The target was RsxB, a bacterial electron transport complex subunit. Its binding site combined cysteine-rich loops with short helices bearing hydrophobic and charged side chains.

The target sequence was: MSRKNKGKNKVTVYPDWCKGCGICVEFCPGKVLGLSLEGKAVVEREEDCIRCGFCELHCPDFAIVVSDKEPMENGLSEKDAETAPPKKKAGKGA

The binder began as this antibody Fv: VH: QVQLVQSGAEVKKPGASVKVSCKAFGYTFTSRAIHWVRQAPGQGLEWVGWILPYTGKTNYAQKFQGRVTMTRDTSISTAYMELSRLRSDDTAVYYCARSSDPTSGLAIWGQGTMVTVSS VL: DIQMTQSPSSVSASVGDRVTIACRASESVNILLNWYQQRPGKAPQLLIYAADNLQSGVPSRFSGSGSGTDFTLTINSLQPEDFATYYCQQFMSLSFTFGGGTKLEIK

Predicted structure:
């Protein structure tokens, strides 16, 4: 694994599962994660994730997932847009 | 200036306990883990455990489970390591160290505390 | 606990030599491996973090490489201050184990 993985990762925390142990925040090599006011893990520097696997492996609550960052699409999605993907406007099939 | 300052040398008999302190200066004490690492005379480094001062959560090397307790007092920015049921092979220098930013590497080390266990 | 094995346990070299020190993990640690230098009578000092990143203030003659289970510290053109003991340490597991050390001695 090299630093060439930066910028290619989506880091998702499910706060309803997170109990705030602080392990992922403390030991993240890129300091991608921080603690919210509620004491839950939150994503602060997603672009610095190197996809080392530490946070997923050691989260006792299974509250963190690292996945591939999707390319931004032309045309906006109305539902869930962690990275503001545009709604698809391809074709006239609207 | 970021600094970790440890308590002074200790001489103990077998079967006793020792409690080493590590006072933090120059940063927010609760923002970083404190690790404890020991080194017997002429030997290599041995990781003992860490404490997360914000929560008090700890993790210990398997070898020390049941004999080591790590605590902290956030009001005085101080971490502690207590080792019980001492034996002669616990004779070592005990270091506290802080993880660094942006990595988990131990960039800041205390000066070390010599603990000698002898009859 | 993940076991870290360093080789050689000691090496003799001269000023100006190039030295390579190996560290092997019992299971993959990805790139989550640090290198430390310890001079006699002193606390250890961080040299390299996350396999290949030089800590601030560390001379460029030091370099690290590797991933997974096999890692290397290389010192180019040894200087008198480089005669010390070198340790690797993994931080992939929550038990942050060190290697046994490699003592670098003047020939």
């Amino acid at each position: 694994m090299s630093r060439k993985n930066k910028g290619k990762n989506k880091v998702t925390v499910y706060p309803d599962w997170c109990k705030g142990c602080g392990i992922c925040v403390e030991f993240c090599p890129g300091k991608v994660l921080g603690l919210s006011l509620e004491g839950k893990a939150v994503v602060e520097r997603e672009e610095d994730c190197i996809r080392c696997g530490f946070c997923e492996l050691h989260c006792p609550d299974f509250a963190i997932v690292v996945s591939d960052k999707e390319p931004m699409e032309n045309g906006l999605s109305e539902k869930d847009a962690e990275t503001a993907p545009p709604k698809k406007k391809a074709g006239k099939g609207a | 200036q970021v600094q970790l300052v440890q308590s002074g040398a200790e001489v103990k008999k077998p079967g006793a306990s020792v409690k080493v302190s590590c006072k933090a200066f120059g940063y927010t004490f609760t923002s970083r883990a404190i690790h404890w690492v020991r080194q017997a005379p002429g030997q290599g480094l041995e990781w003992v455990g860490w404490i997360l001062p914000y929560t008090g959560k700890t993790n210990y090397a398997q070898k020390f489970q049941g004999r080591v307790t790590m605590t902290r007092d956030t009001s005085i920015s101080t971490a502690y390591m207590e080792l019980s049921r001492l034996r002669s092979d616990d004779t070592a220098v005990y270091y506290c160290a802080r993880s660094s930013d942006p990595t988990s590497g131990l960039a800041i080390w205390g000066q070390g505390t010599m603990v000698t266990v002898s009859s | 606990d993940i076991q870290m094995t360093q080789s050689p346990s000691s090496v003799s070299a001269s000023v100006g030599d190039r030295v390579t020190i190996a560290c092997r993990a019992s299971e993959s640690v990805n790139i989550l491996l640090n290198w430390y230098q310890q001079r006699p009578g002193k606390a250890p000092q961080l040299l390299i973090y996350a396999a290949d990143n030089l800590q601030s203030g560390v001379p460029s003659r030091f370099s690290g490489s590797g991933s997974g289970t096999d890692f290397t510290l290389t010192i180019n053109s040894l200087q008198p201050e480089d005669f010390a003991t070198y340790y690797c340490q993994q931080f992939m597991s929550l038990s942050f184990t060190f290697g046994g050390g490699t003592k670098l001695e003047i020939k």

Numbering runs sequentially along each chain; binder residues carry VH or VL, and unprefixed residues belong to the target. Every structure and every verdict on binding came from computation, not measurement.

The first candidate combined VH L52D with VL S93G, and predicted binding was weaker. VH L52 had rested against E26 and F27, whereas the aspartate made no lasting contact. A negative charge probably suited neither the neighbouring glutamate nor the aromatic ring, although the glycine also lost a faint touch on F54. The starting antibody remained the working design.

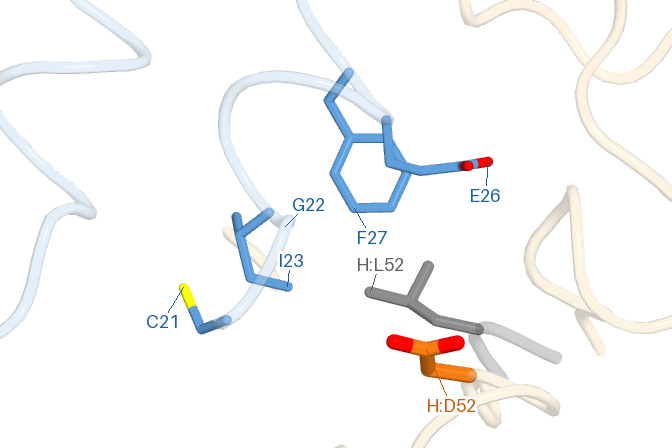
VH L52D is shown near I23, E26 and F27, with the old side chain gray, the new one orange and target residues blue. Here and below, any dashes link polar atoms that lie close in one sampled model; only those that persist from model to model count as bonds in the text.

With VH P102Y and VL N53D, the modelled interaction got stronger. VL N53 had only grazed R3, but the aspartate formed a salt bridge with it. The tyrosine touched K31 less than the proline had, so charge pairing seemed the likelier explanation, though neither swap was tested alone. Both entered the working design.

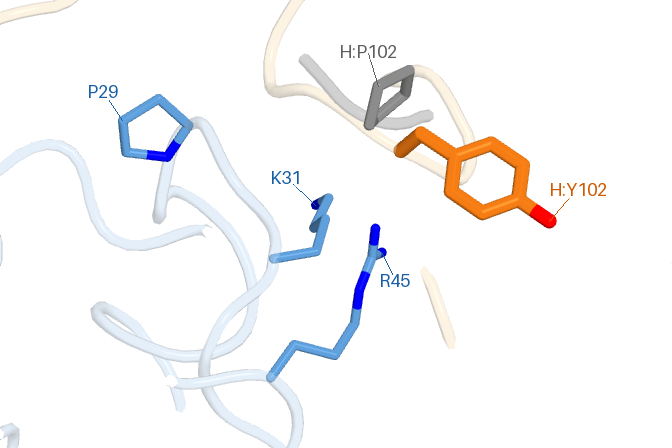
VH P102Y is shown with P29, K31 and R45.

Next came VH A33N, VH Y102Q and VL D53I, which weakened predicted binding. VH N33 kept the backbone hydrogen bond to E26 but lost alanine's contact with F27, and the glutamine merely brushed P29, K31 and R45. The isoleucine lay against R3 without a charge to pair with it. VH L52 and VH K57 also left I23. None of these swaps was kept.

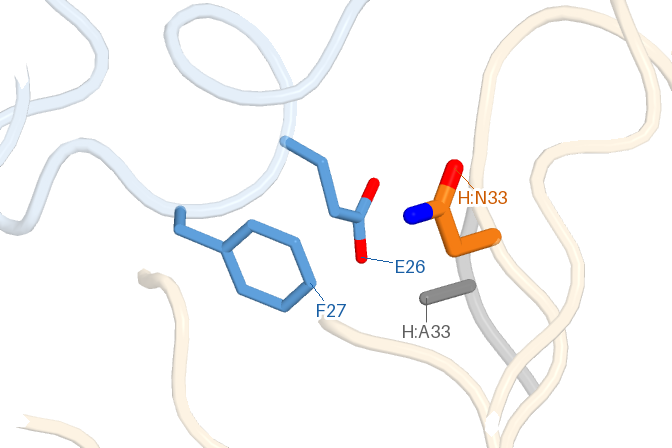
VH A33N appears beside E26 and F27.

VL L32Y with VL F91K made predicted binding much weaker. The leucine had nestled against P29, C52 and F54, and the phenylalanine against P29. Added bulk and charge may have disrupted this nonpolar patch, but the candidate could not be placed reliably, so its contacts were unknown. It was dropped.

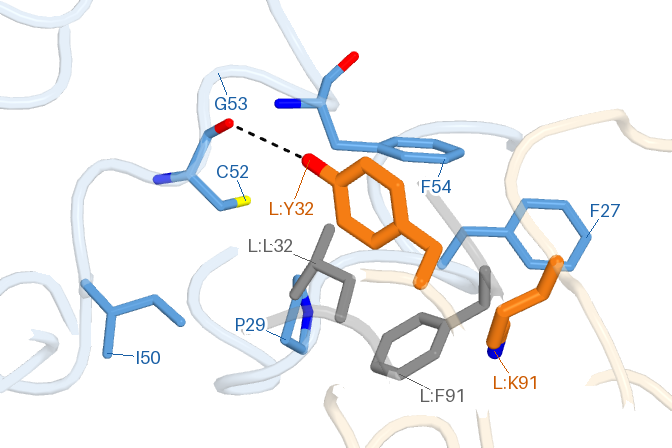
VL L32Y and VL F91K are drawn with P29, C52 and F54.

After VH W50T and VL N30L, the modelled interaction got much weaker. The tryptophan had covered I23 and F27, while the asparagine had met C52. Threonine offers far less hydrophobic surface, a plausible cause, though no trustworthy arrangement of the complex emerged to confirm it. The working design stood.

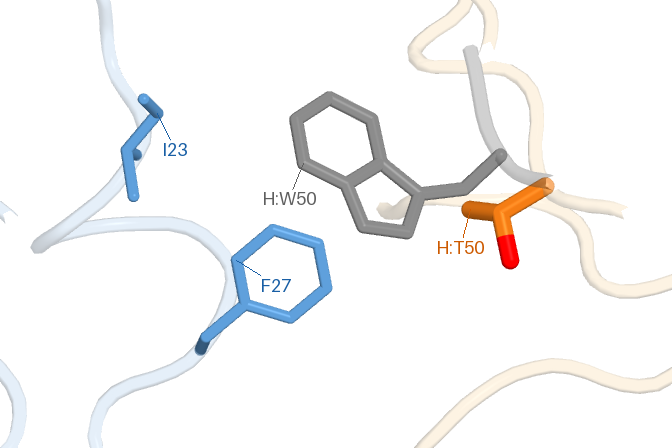
VH W50T is shown beside I23 and F27.

Pairing VH W50I with VL L32F gave weaker predicted binding. The isoleucine still met F27 but no longer reached I23, while the phenylalanine kept all of leucine's partners. VH A33 lost F27, and VH L52 lost I23 and E26. Thinner coverage of this helix apparently outweighed gains elsewhere, including a hydrogen bond from VH S99 to K31, and the pair was discarded.

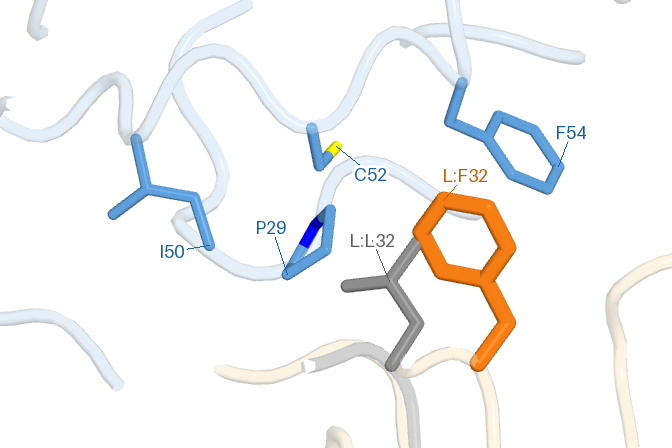
VL L32F appears among P29, I50, C52 and F54.

The candidate carrying VL I31F and VL L94T was predicted to bind more weakly. VL F31 stayed on I50 and exchanged S2 for K4. VL L94 had spanned I23, F54 and H58, but the smaller, more polar threonine reached only F54. VH L52 also slipped off G22 and I23, suggesting a loss of hydrophobic packing. Neither swap went forward.

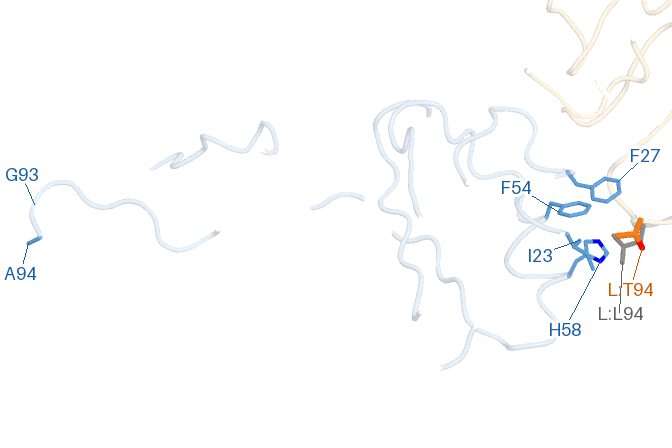
VL L94T is drawn with I23, F27, F54 and H58.

VH K57I and VH S99R together strengthened the modelled interaction. The lysine had lain against I23; the isoleucine settled on C21, a suitable nonpolar partner. In CDR-H3, serine's hydrogen bond to E26 gave way to one from arginine to that residue's backbone. Either could have helped, even as VL L94 lost I23, and both joined the working design.

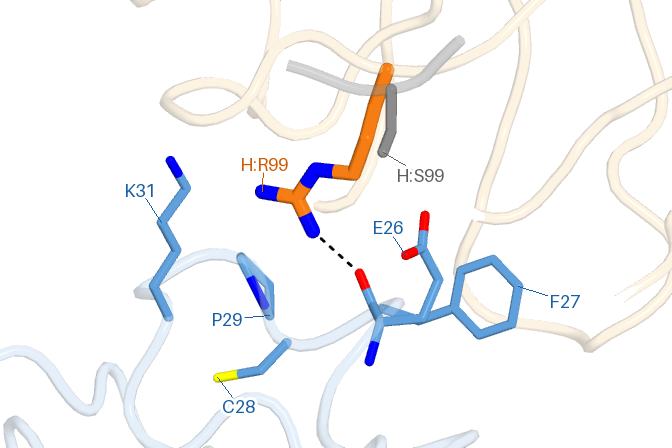
VH S99R is shown with E26, C28, P29 and K31.

With VH A33L, VH H35M and VL M92Y, predicted binding was much weaker. The leucine preserved alanine's contacts, but VH M35 lost histidine's light touch on F27. VL M92 had met G53 and hydrogen-bonded through its backbone to H58; the tyrosine instead leaned on L57. VH W50 also lost I23 and VH L52 lost F27, so the larger residues may have shifted the fit. The working design was unchanged.

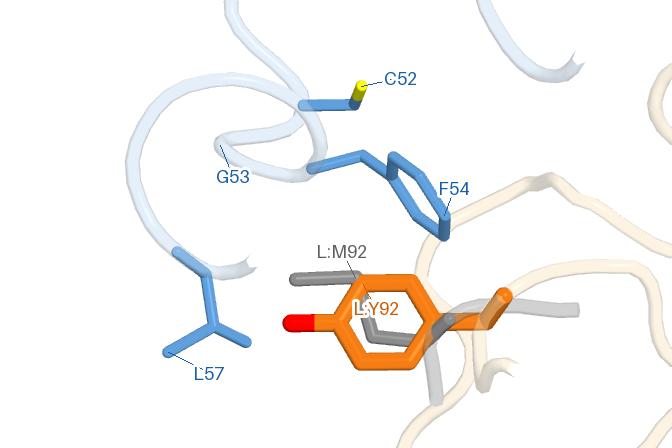
VL M92Y appears near G53, F54 and L57.

Then came VH R32H, VH T55N and VL I31V, and predicted binding was stronger. Histidine gave up a salt bridge with E26, but also removed a positive charge close to K31. Asparagine replaced threonine's simple contact with C21 by a hydrogen bond to its backbone, while valine largely withdrew from I50. VH R99 gained a hydrogen bond to the P29 backbone, and VH Y102 reached R45. Less repulsion and better backbone bonding may both have contributed. All three swaps were adopted.

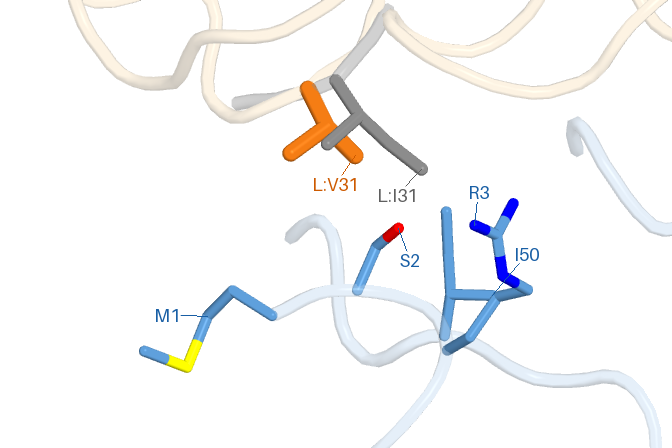
VL I31V is drawn with M1, S2, R3 and I50.

The modelled interaction got weaker with VH T103H and VL F96W. The histidine, like the threonine, only skimmed the target, and the tryptophan met F27 as phenylalanine had. However, VH A33 and VH L52 lost F27, and VH R99 lost its bond to P29. The larger ring perhaps displaced its neighbours. This candidate was set aside.

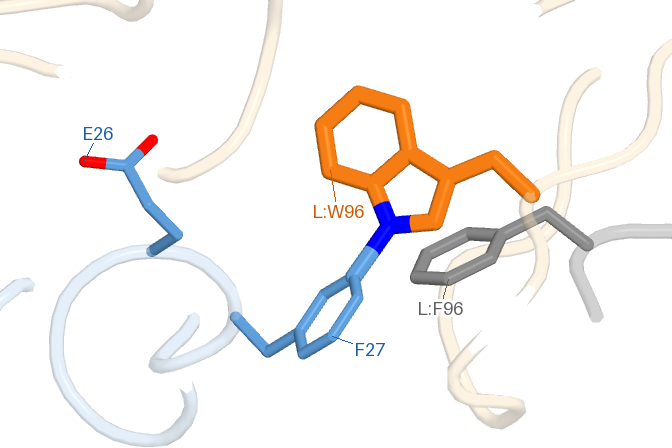
VL F96W is shown beside E26 and F27.

Combining VL L32W and VL M92T left predicted binding much weaker. The threonine retained the backbone hydrogen bond to H58. The tryptophan spread onto G53, L57 and H58 but abandoned P29, while VH A33 and VH L52 came away from F27. A broader local footprint seemed to come at the expense of the overall fit, and neither swap was retained.

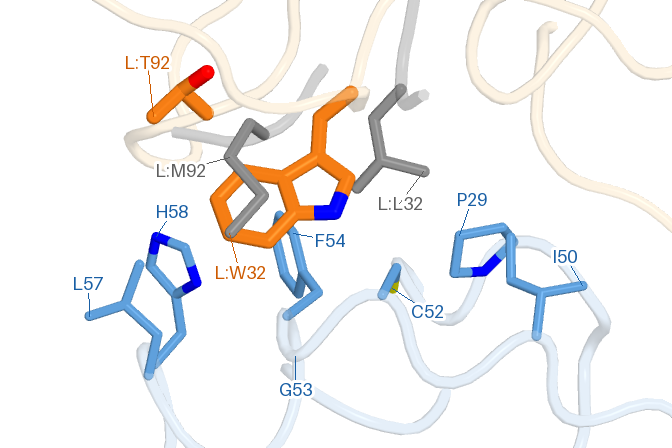
VL L32W and VL M92T appear with P29, C52, F54 and H58.

For VH Y54N, VH R99N and VL D53Y, the modelled interaction became much weaker. VH R99 had by now been bonding to the backbone of E26, C28 and P29; the shorter asparagine reached only E26. VH N54 kept little of tyrosine's contact with L35. VL D53 no longer had a stable partner, and its replacement lay against R3, K6 and I50. The lost hydrogen bonds were a plausible cause, though not an isolated one. The working design stayed.

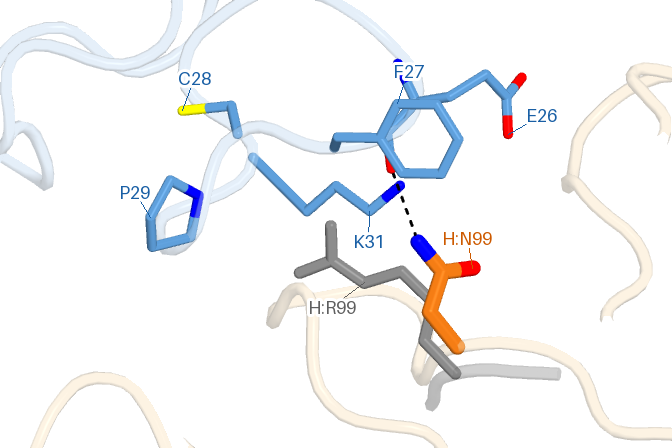
VH R99N is drawn with E26, C28, P29 and K31.

VH Y102R with VL S93F left predicted binding about the same. The tyrosine had contacted K31 and R45; the arginine kept only R45, bringing like charges together. The phenylalanine traded serine's faint contacts with F54 and H58 for packing against L57. These effects may have cancelled, or each mattered little, and the swaps were not taken up.

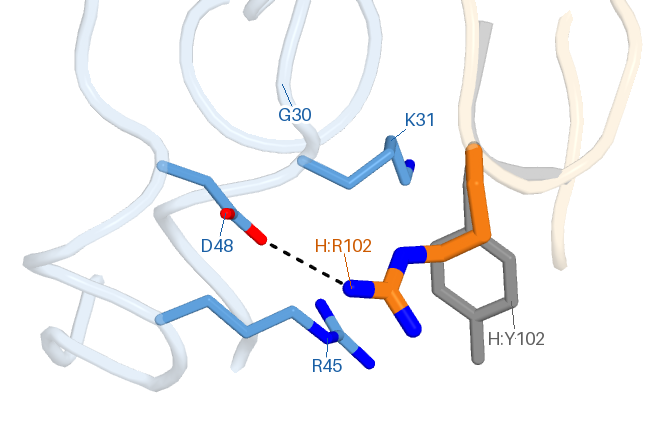
VH Y102R is shown near K31, R45 and D48.

With VL D53Y and VL S93L, predicted binding was much weaker. The tyrosine met R3 where aspartate had lacked a lasting contact, and the leucine only grazed H58. Those local changes did not explain so large a decline. Farther away, VH A33 lost F27, VH R99 lost its P29 bond and VH Y102 lost K31, hinting at a wider shift. The candidate was rejected.

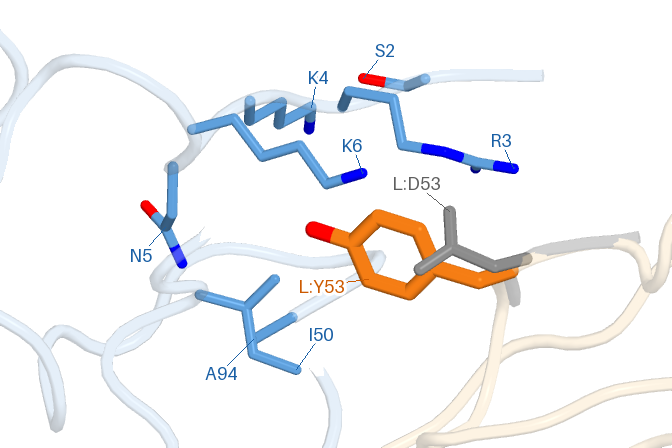
VL D53Y appears with R3, K6 and I50, with the old binder overlaid on the new pose.

The best design overall carried VH R32H, VH T55N, VH K57I, VH S99R, VH P102Y, VL I31V and VL N53D. Its predicted binding was much stronger than the starting antibody's, and its interface was modelled with confidence.

Its sequence was: VH: QVQLVQSGAEVKKPGASVKVSCKAFGYTFTSHAIHWVRQAPGQGLEWVGWILPYNGITNYAQKFQGRVTMTRDTSISTAYMELSRLRSDDTAVYYCARRSDYTSGLAIWGQGTMVTVSS VL: DIQMTQSPSSVSASVGDRVTIACRASESVNVLLNWYQQRPGKAPQLLIYAADDLQSGVPSRFSGSGSGTDFTLTINSLQPEDFATYYCQQFMSLSFTFGGGTKLEIK

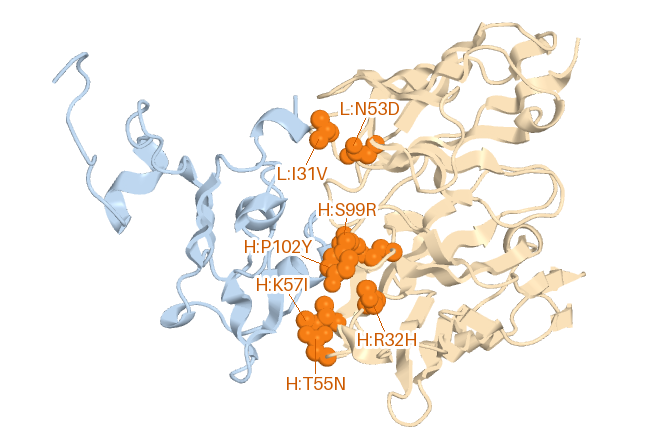
The whole final complex is shown with the target pale blue, the binder pale orange and side chains that differ from the start as orange spheres.

So what did this target want? Because swaps always came in groups, preferences at single positions remained inferences. The predictions favored a hydrophobic cradle around I23 and F27, built from small VH A33, broad VH W50, VH L52 and VL F96. They also favored leucines at VL 32 and VL 94 against F54, aromatic VL F91 on P29, and the backbone bond from VL M92 to H58.

Around that core, they favored side chains that hydrogen-bond to the target's backbone: VH N55 at C21, supported by nonpolar VH I57, and long VH R99 at E26, C28 and P29. Aspartate fared best at VL 53, although its salt bridge did not persist. The changes to avoid were those found in candidates with weaker predicted binding: charge at VH 52 or VL 91, smaller residues at VH 50 or VL 94, bulkier ones at VH 33, VL 32 or VL 96, and tyrosine at VL 53.